Mutating a minibinder against a bacterial DUF721 domain-containing protein

Target sequence: MAKSLGDVLQELLHQYGLAQRVKEFEAMNLWPEVVGEQVAKVSAACDVRDGCLYVEVTNSVWRNELYYMKPEIIAKINRKIGQNLIHDILLV

Starting binder, 67 residues: SLSPMQEFMLELVRIFLEAARRVLEAAGEDGEDAEEKTKKLVEDWGSGDTPLQKVLASAVRFAKAQQ

Co-folded model of the target and the binder:
Amino acid sequence: MAKSLGDVLQELLHQYGLAQRVKEFEAMNLWPEVVGEQVAKVSAACDVRDGCLYVEVTNSVWRNELYYMKPEIIAKINRKIGQNLIHDILLV
Amino acid sequence: SLSPMQEFMLELVRIFLEAARRVLEAAGEDGEDAEEKTKKLVEDWGSGDTPLQKVLASAVRFAKAQQ
Repeated sequence: MAKSLGDVLQELLHQYGLAQRVKEFEAMNLWPEVVGEQVAKVSAACDVRDGCLYVEVTNSVWRNELYYMKPEIIAKINRKIGQNLIHDILLV
Repeated sequence: SLSPMQEFMLELVRIFLEAARRVLEAAGEDGEDAEEKTKKLVEDWGSGDTPLQKVLASAVRFAKAQQ
């Protein structure tokens, strides 16, 4: 049976043990969508480690606002990716 | 220097290219222009709307910026 590019890709990602890392990248990629254009201009998701999403923030006002929005952002990201991958956001 | 996730983006592009080469080989399209066909297949697939396709598009965009 002929395999699609998506099927072969999933097989390779599994073989290399990278499926989780791809889900982490999906979570990072959702950051601008979840927080909106204004926040995305002053912040960027830069990594995920141990269920923690690391976000660089260049604006002190938005850094403070984002701190209180963490539970809402985490829930929205996890819902969109379909699993409880992220449990904290670290503002750096 | 590159962050760990930035390094993964480059690795992801290499893995996508490998997957595309395997698909083209299985279809008997691994002669001349195989490298160009491989890159086009990866880029065309990455223009889709699934989360994985969006991840690929982001990784390809990052990889091109590093050249």

The site was largely helical. One part held the target's Leu5, Val8, Leu9, Leu12, Leu13 and Tyr16; the other centered on its Val22 and Phe25, bordered by polar Arg21, Glu26 and Asn29. The binder's first helix spanned both, with further contacts from its second and third helices.

All structures and outcomes here came from prediction, and none was measured at the bench. Each variant was built on the best binder so far, called the reference, and compared with it.

The first variant changed serine 58 to lysine, in the third helix, and was computed to be neutral. A hydrogen bond to target Asn29 disappeared, while binder Lys54 gained a salt bridge to target Glu33. These may have offset each other. The starting binder remained the reference.

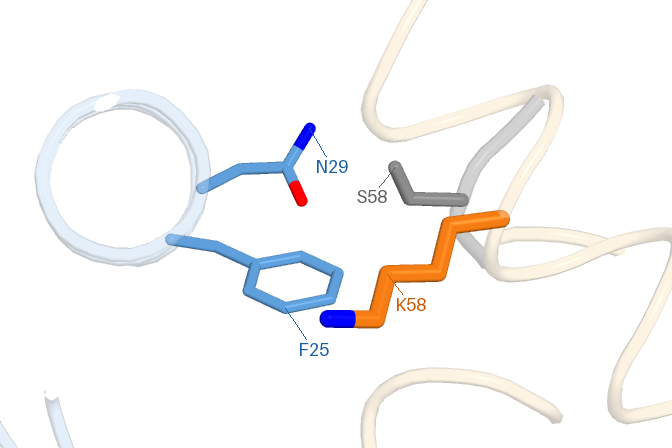
Serine 58 to lysine near target Phe25 and Asn29, with the old side chain gray, the new one orange and target residues blue. Dashes in these pictures mark polar contacts in a single prediction; the description keeps to bonds found in a majority of the models.

Changing phenylalanine 8 to leucine, methionine 9 to leucine, alanine 19 to valine and valine 23 to leucine, all in the first helix, was computed to be highly unfavorable. The binder's Phe8 had touched target Leu18, Arg21, Val22 and Phe25, whereas leucine kept only Arg21. That lost nonpolar coverage was a plausible cause, though the first helix also shed contacts with target Val8, Leu12 and Leu13.

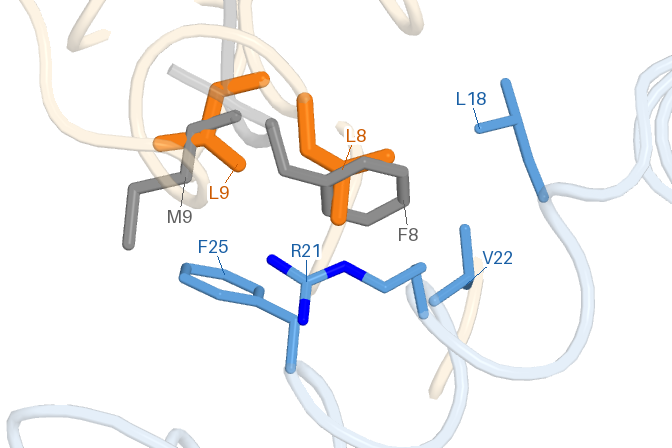
Phenylalanine 8 to leucine and methionine 9 to leucine, with target Leu18, Arg21, Val22 and Phe25.

Leucine 52 to tryptophan, in the third helix, came out far behind in the prediction. The indole kept target Leu9 and reached Leu13 and Val22, but binder Trp45 lost its own contact with Leu9. Extra bulk may have disturbed the neighboring packing despite the wider reach.

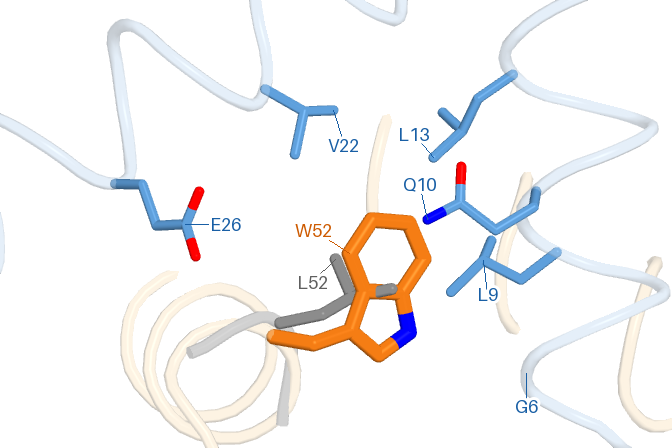
Leucine 52 to tryptophan among target Leu9, Leu13 and Val22.

A variant combining methionine 5 to phenylalanine, valine 55 to tryptophan and alanine 59 to isoleucine was expected to be a much weaker binder. It could not be placed reliably on the target. All three original side chains lay near target Phe25, so enlarging them together may have overcrowded that ring.

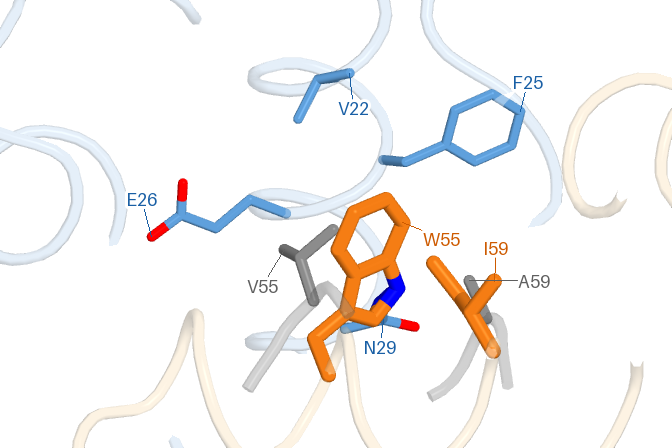
Valine 55 to tryptophan and alanine 59 to isoleucine, near target Phe25, Glu26 and Asn29.

Alanine 19 to aspartate, lysine 54 to histidine and alanine 59 to isoleucine were together predicted to diminish binding sharply, leaving the binding geometry uncertain. The binder's Ala19 had rested against target Val8 and Leu9, where a carboxylate would give up water without finding a partner. The other two positions had only grazed the target, making aspartate the leading suspect.

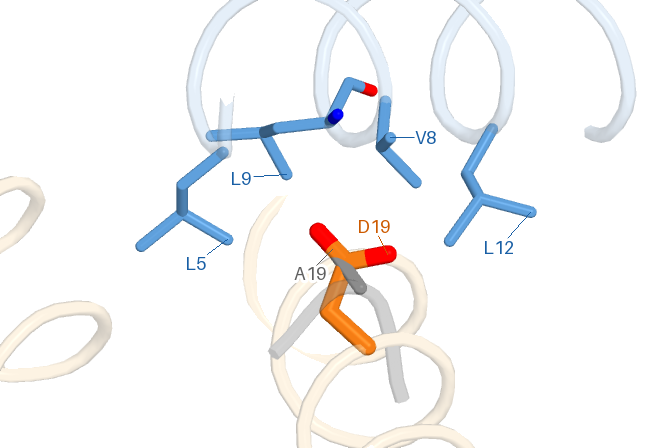
Alanine 19 to aspartate, overlaid on the earlier pose, with target Val8, Leu9 and Leu12.

Next came alanine 19 to glutamate, alanine 20 to leucine, leucine 41 to tyrosine and proline 51 to arginine, a set computed to be strongly unfavorable. No dependable complex emerged. An acid again occupied a position that had faced hydrocarbon, while binder positions 20 and 41 both grew beside target Leu5. Either could have contributed.

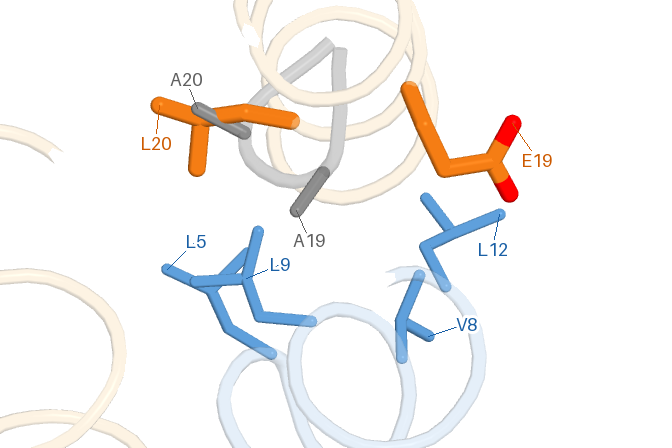
Alanine 19 to glutamate and alanine 20 to leucine, with target Leu5, Val8 and Leu9.

Phenylalanine 16 to leucine came out level in the prediction. The first-helix ring had touched target Leu9; its replacement touched Leu5 instead, and binder Leu56 picked up Leu9. Aromaticity therefore seemed dispensable here. The reference did not change.

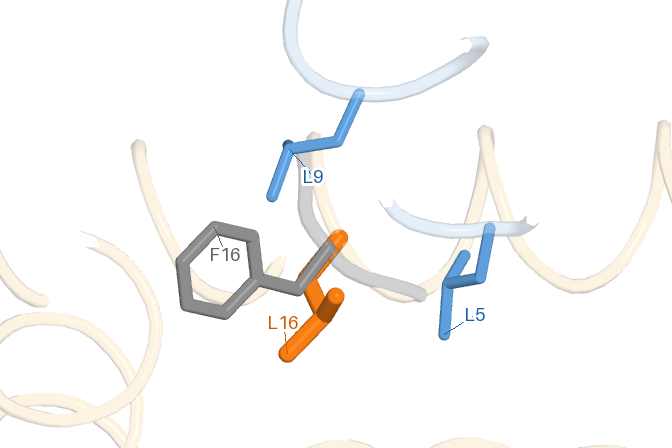
Phenylalanine 16 to leucine beside target Leu5 and Leu9.

With methionine 5 to tryptophan, glutamate 18 to tryptophan and tryptophan 45 to valine, the binder fell far behind in the prediction. Its position on the target was unresolved. Valine probably could not replace the second-helix ring over target Leu5, Gly6 and Leu9. The new tryptophans also added bulk where flexible chains had met target Phe25 and Leu12.

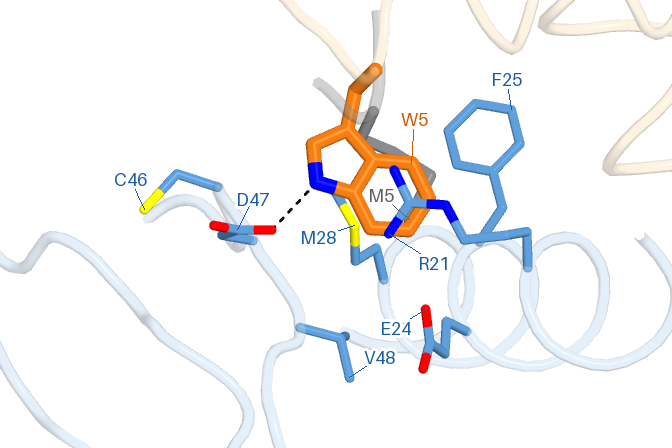
Methionine 5 to tryptophan near target Arg21, Glu24, Phe25 and Met28.

Phenylalanine 16 to valine, alanine 19 to tryptophan and tryptophan 45 to methionine gave what was expected to be a far weaker binder. The valine only skimmed target Leu9, the new tryptophan traded Leu9 for Leu12, and the methionine lost Gly6. The first helix also lost contacts along its length, suggesting that the redistributed bulk had shifted it.

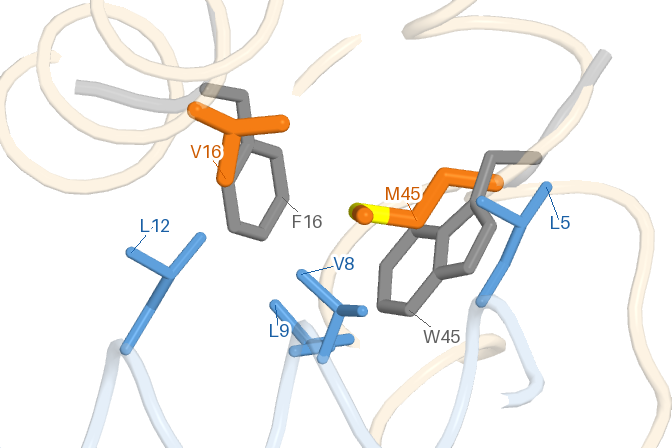
Tryptophan 45 to methionine and phenylalanine 16 to valine, with the old binder overlaid on the new pose beside target Leu5, Val8, Leu9 and Leu12.

Arginine 22 to lysine, alanine 26 to glutamate, leucine 56 to methionine and serine 58 to lysine were jointly predicted to boost binding. The binder's Lys22 kept target Val8 and added Leu12, presumably through its hydrocarbon stem. Its Glu26 reached target Ala2, Met56 met target Leu9, and Lys58 lay against target Phe25. The salt bridge from binder Lys54 to target Glu33 reappeared, but it had also formed with the neutral position 58 mutation alone, so it was unlikely to explain the gain by itself. This variant became the reference.

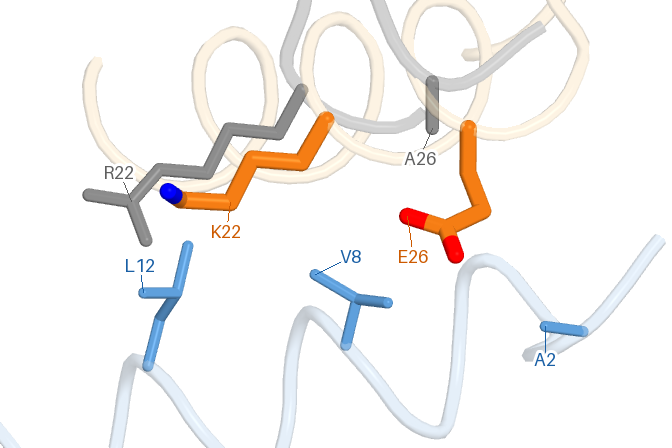
Arginine 22 to lysine and alanine 26 to glutamate, with target Ala2, Val8 and Leu12.

The combination of alanine 19 to tryptophan, lysine 22 to methionine, leucine 52 to glutamate and valine 55 to threonine was computed to be very unfavorable. It yielded no trustworthy arrangement of the chains. Polar groups replaced hydrocarbons that had met target Leu9 and Phe25, and an indole replaced a methyl beside target Val8, so both desolvation and crowding were possible causes.

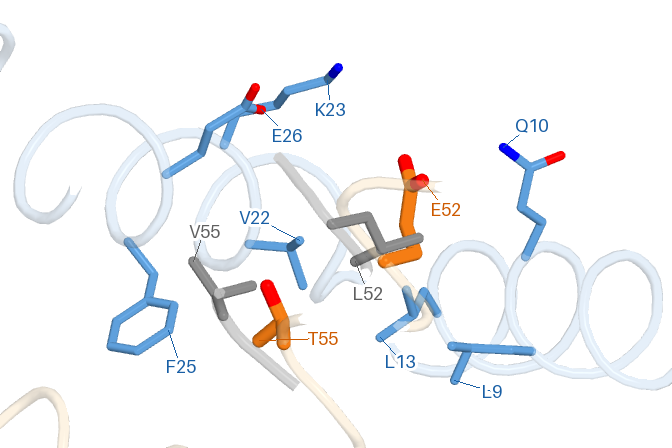
Leucine 52 to glutamate and valine 55 to threonine, near target Leu9, Gln10, Phe25 and Glu26.

Isoleucine 15 to glutamine, alanine 20 to phenylalanine, lysine 22 to methionine and proline 51 to leucine were also predicted to diminish binding greatly, with no well-defined docking. The binder's Ile15 had nestled among target Leu12, Leu13 and Tyr16, a greasy patch likely to suit an amide poorly. Its share of the loss could not be separated out.

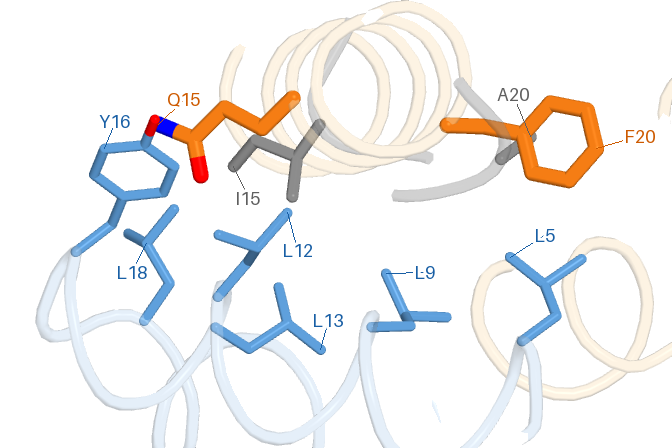
Isoleucine 15 to glutamine and alanine 20 to phenylalanine, overlaid on the earlier pose, with target Leu5, Leu12, Leu13 and Tyr16.

A variant carrying glutamine 6 to glutamate, tryptophan 45 to phenylalanine and valine 55 to leucine came out ahead in the prediction. The binder's Phe45 preserved the contacts with target Leu5, Gly6 and Leu9, its Leu55 retained target Phe25 and Glu26, and its Glu6 made no lasting contact. Binder Pro51 newly reached target Leu30 and Ile81, while the first helix lost some contact with target Phe25 and Met28. The third helix may have settled more snugly, though no single mutation could be credited. All three were carried forward.

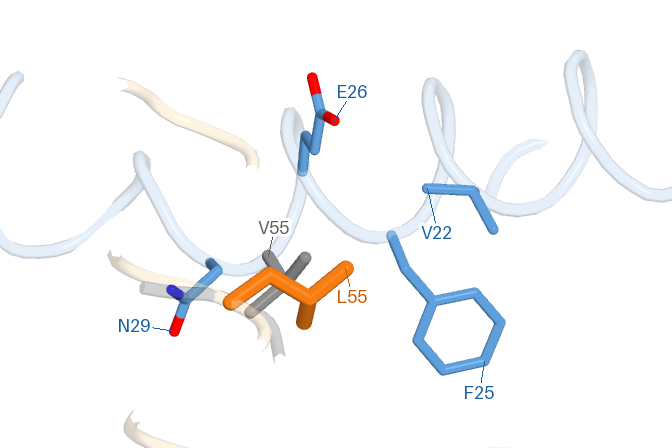
Valine 55 to leucine among target Val22, Phe25, Glu26 and Asn29.

Phenylalanine 8 to tryptophan was computed to be unfavorable. The larger ring still touched target Leu18, Val22 and Phe25 but lost Arg21. Together with the earlier leucine variant, this suggested a pocket best matched by phenylalanine.

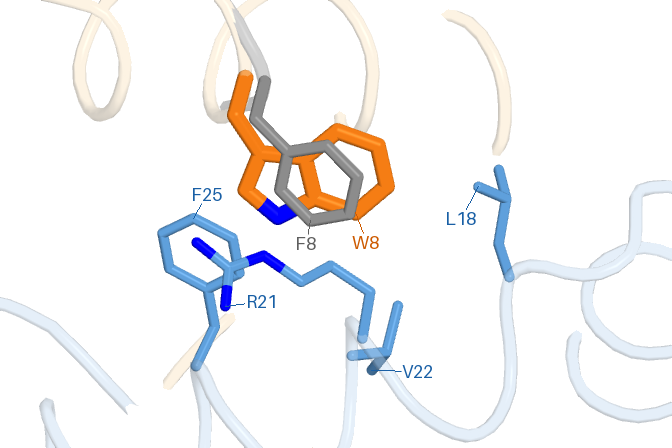
Phenylalanine 8 to tryptophan with target Leu18, Arg21, Val22 and Phe25.

Glycine 46 to valine, in the second helix, was expected to make a stronger binder. Neither residue consistently touched the target, and the only gain was distant, between binder Met5 and target Met28. The contacts did not explain the result, although replacing a flexible glycine might have steadied the helix. This became the new reference.

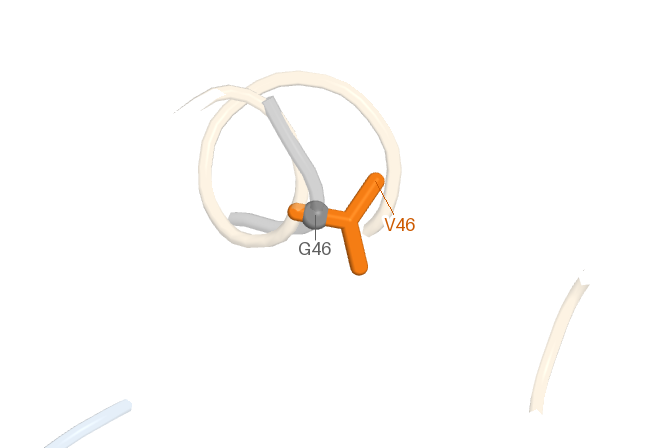
Glycine 46 to valine, with no target residue near enough to be drawn.

Proline 4 to glutamate, leucine 12 to tyrosine, leucine 41 to valine and phenylalanine 45 to glutamate came out far behind in the prediction. The binder's Glu4 formed a salt bridge with target Arg21 but also approached the like charge of target Asp47. Binder Tyr12 gained contact with target Leu9 and Leu13, while binder Glu45 kept only target Leu5. Swapping a ring for a charge on that nonpolar surface probably cost more than the additions returned.

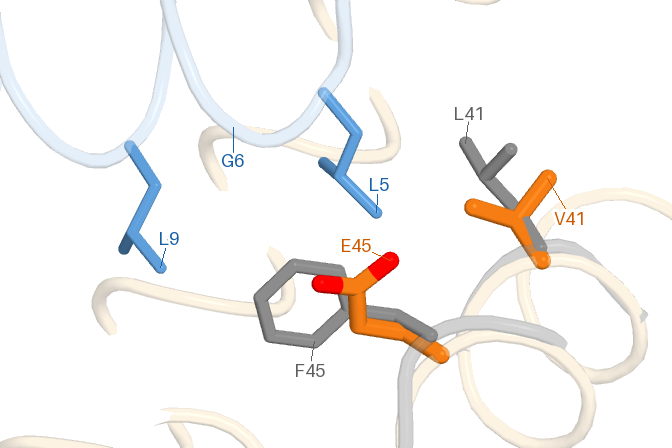
Phenylalanine 45 to glutamate and leucine 41 to valine, with target Leu5, Gly6 and Leu9.

Lysine 22 to serine, phenylalanine 45 to tyrosine and leucine 52 to phenylalanine were predicted to diminish binding. The short serine lost target Leu12 and only brushed Val8, the tyrosine lost Leu9, and the new phenylalanine added Leu13. Binder Pro51 parted from target Glu26 and Ile81. As with tryptophan earlier, a ring at position 52 coincided with position 45 losing target Leu9, hinting at competition for space.

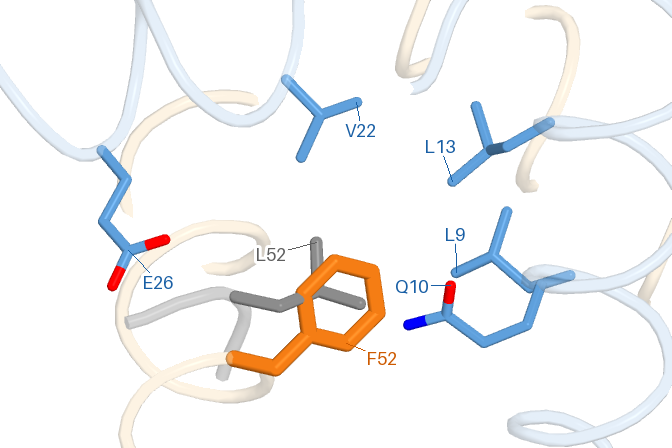
Leucine 52 to phenylalanine among target Leu9, Gln10, Leu13, Val22 and Glu26.

The best design overall was the variant that introduced Val46, which also inherited Glu6, Lys22, Glu26, Phe45, Leu55, Met56 and Lys58. It came out far ahead of the starting binder in the prediction, with a confidently modelled interface.

Final binder: SLSPMEEFMLELVRIFLEAARKVLEEAGEDGEDAEEKTKKLVEDFVSGDTPLQKLMAKAVRFAKAQQ

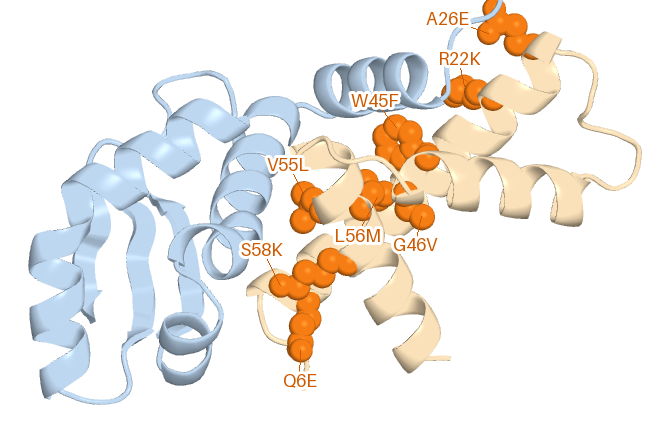
The final complex, with the target pale blue, the binder pale orange and side chains that differ from the start as orange spheres.

The predictions favored closely fitted nonpolar side chains across this site. On the binder's first helix, that meant Phe8 against target Leu18, Val22 and Phe25, Met5 against target Phe25 and Met28, and Ile15 against target Leu12, Leu13 and Tyr16. Around target Leu5, Val8 and Leu9, they favored phenylalanine or leucine at binder position 16, a small Ala19, Val23 and a ring such as Phe45. Aliphatic Leu52 and Leu55 suited the third helix, with Pro51 reaching target Ile81, and valine was preferred to glycine at position 46. Charged binder residues fitted at the rim: Lys22 along target Val8 and Leu12, Glu18 hydrogen-bonded to target Tyr16, and Lys54 paired with target Glu33.

The clearest substitutions to avoid were tryptophans at binder positions 8 and 52. Variants with charge or bulk at 19, a non-aromatic residue at 45, or polar groups at 15, 52 or 55 were also disfavored, though each carried other mutations that may have shared the cost.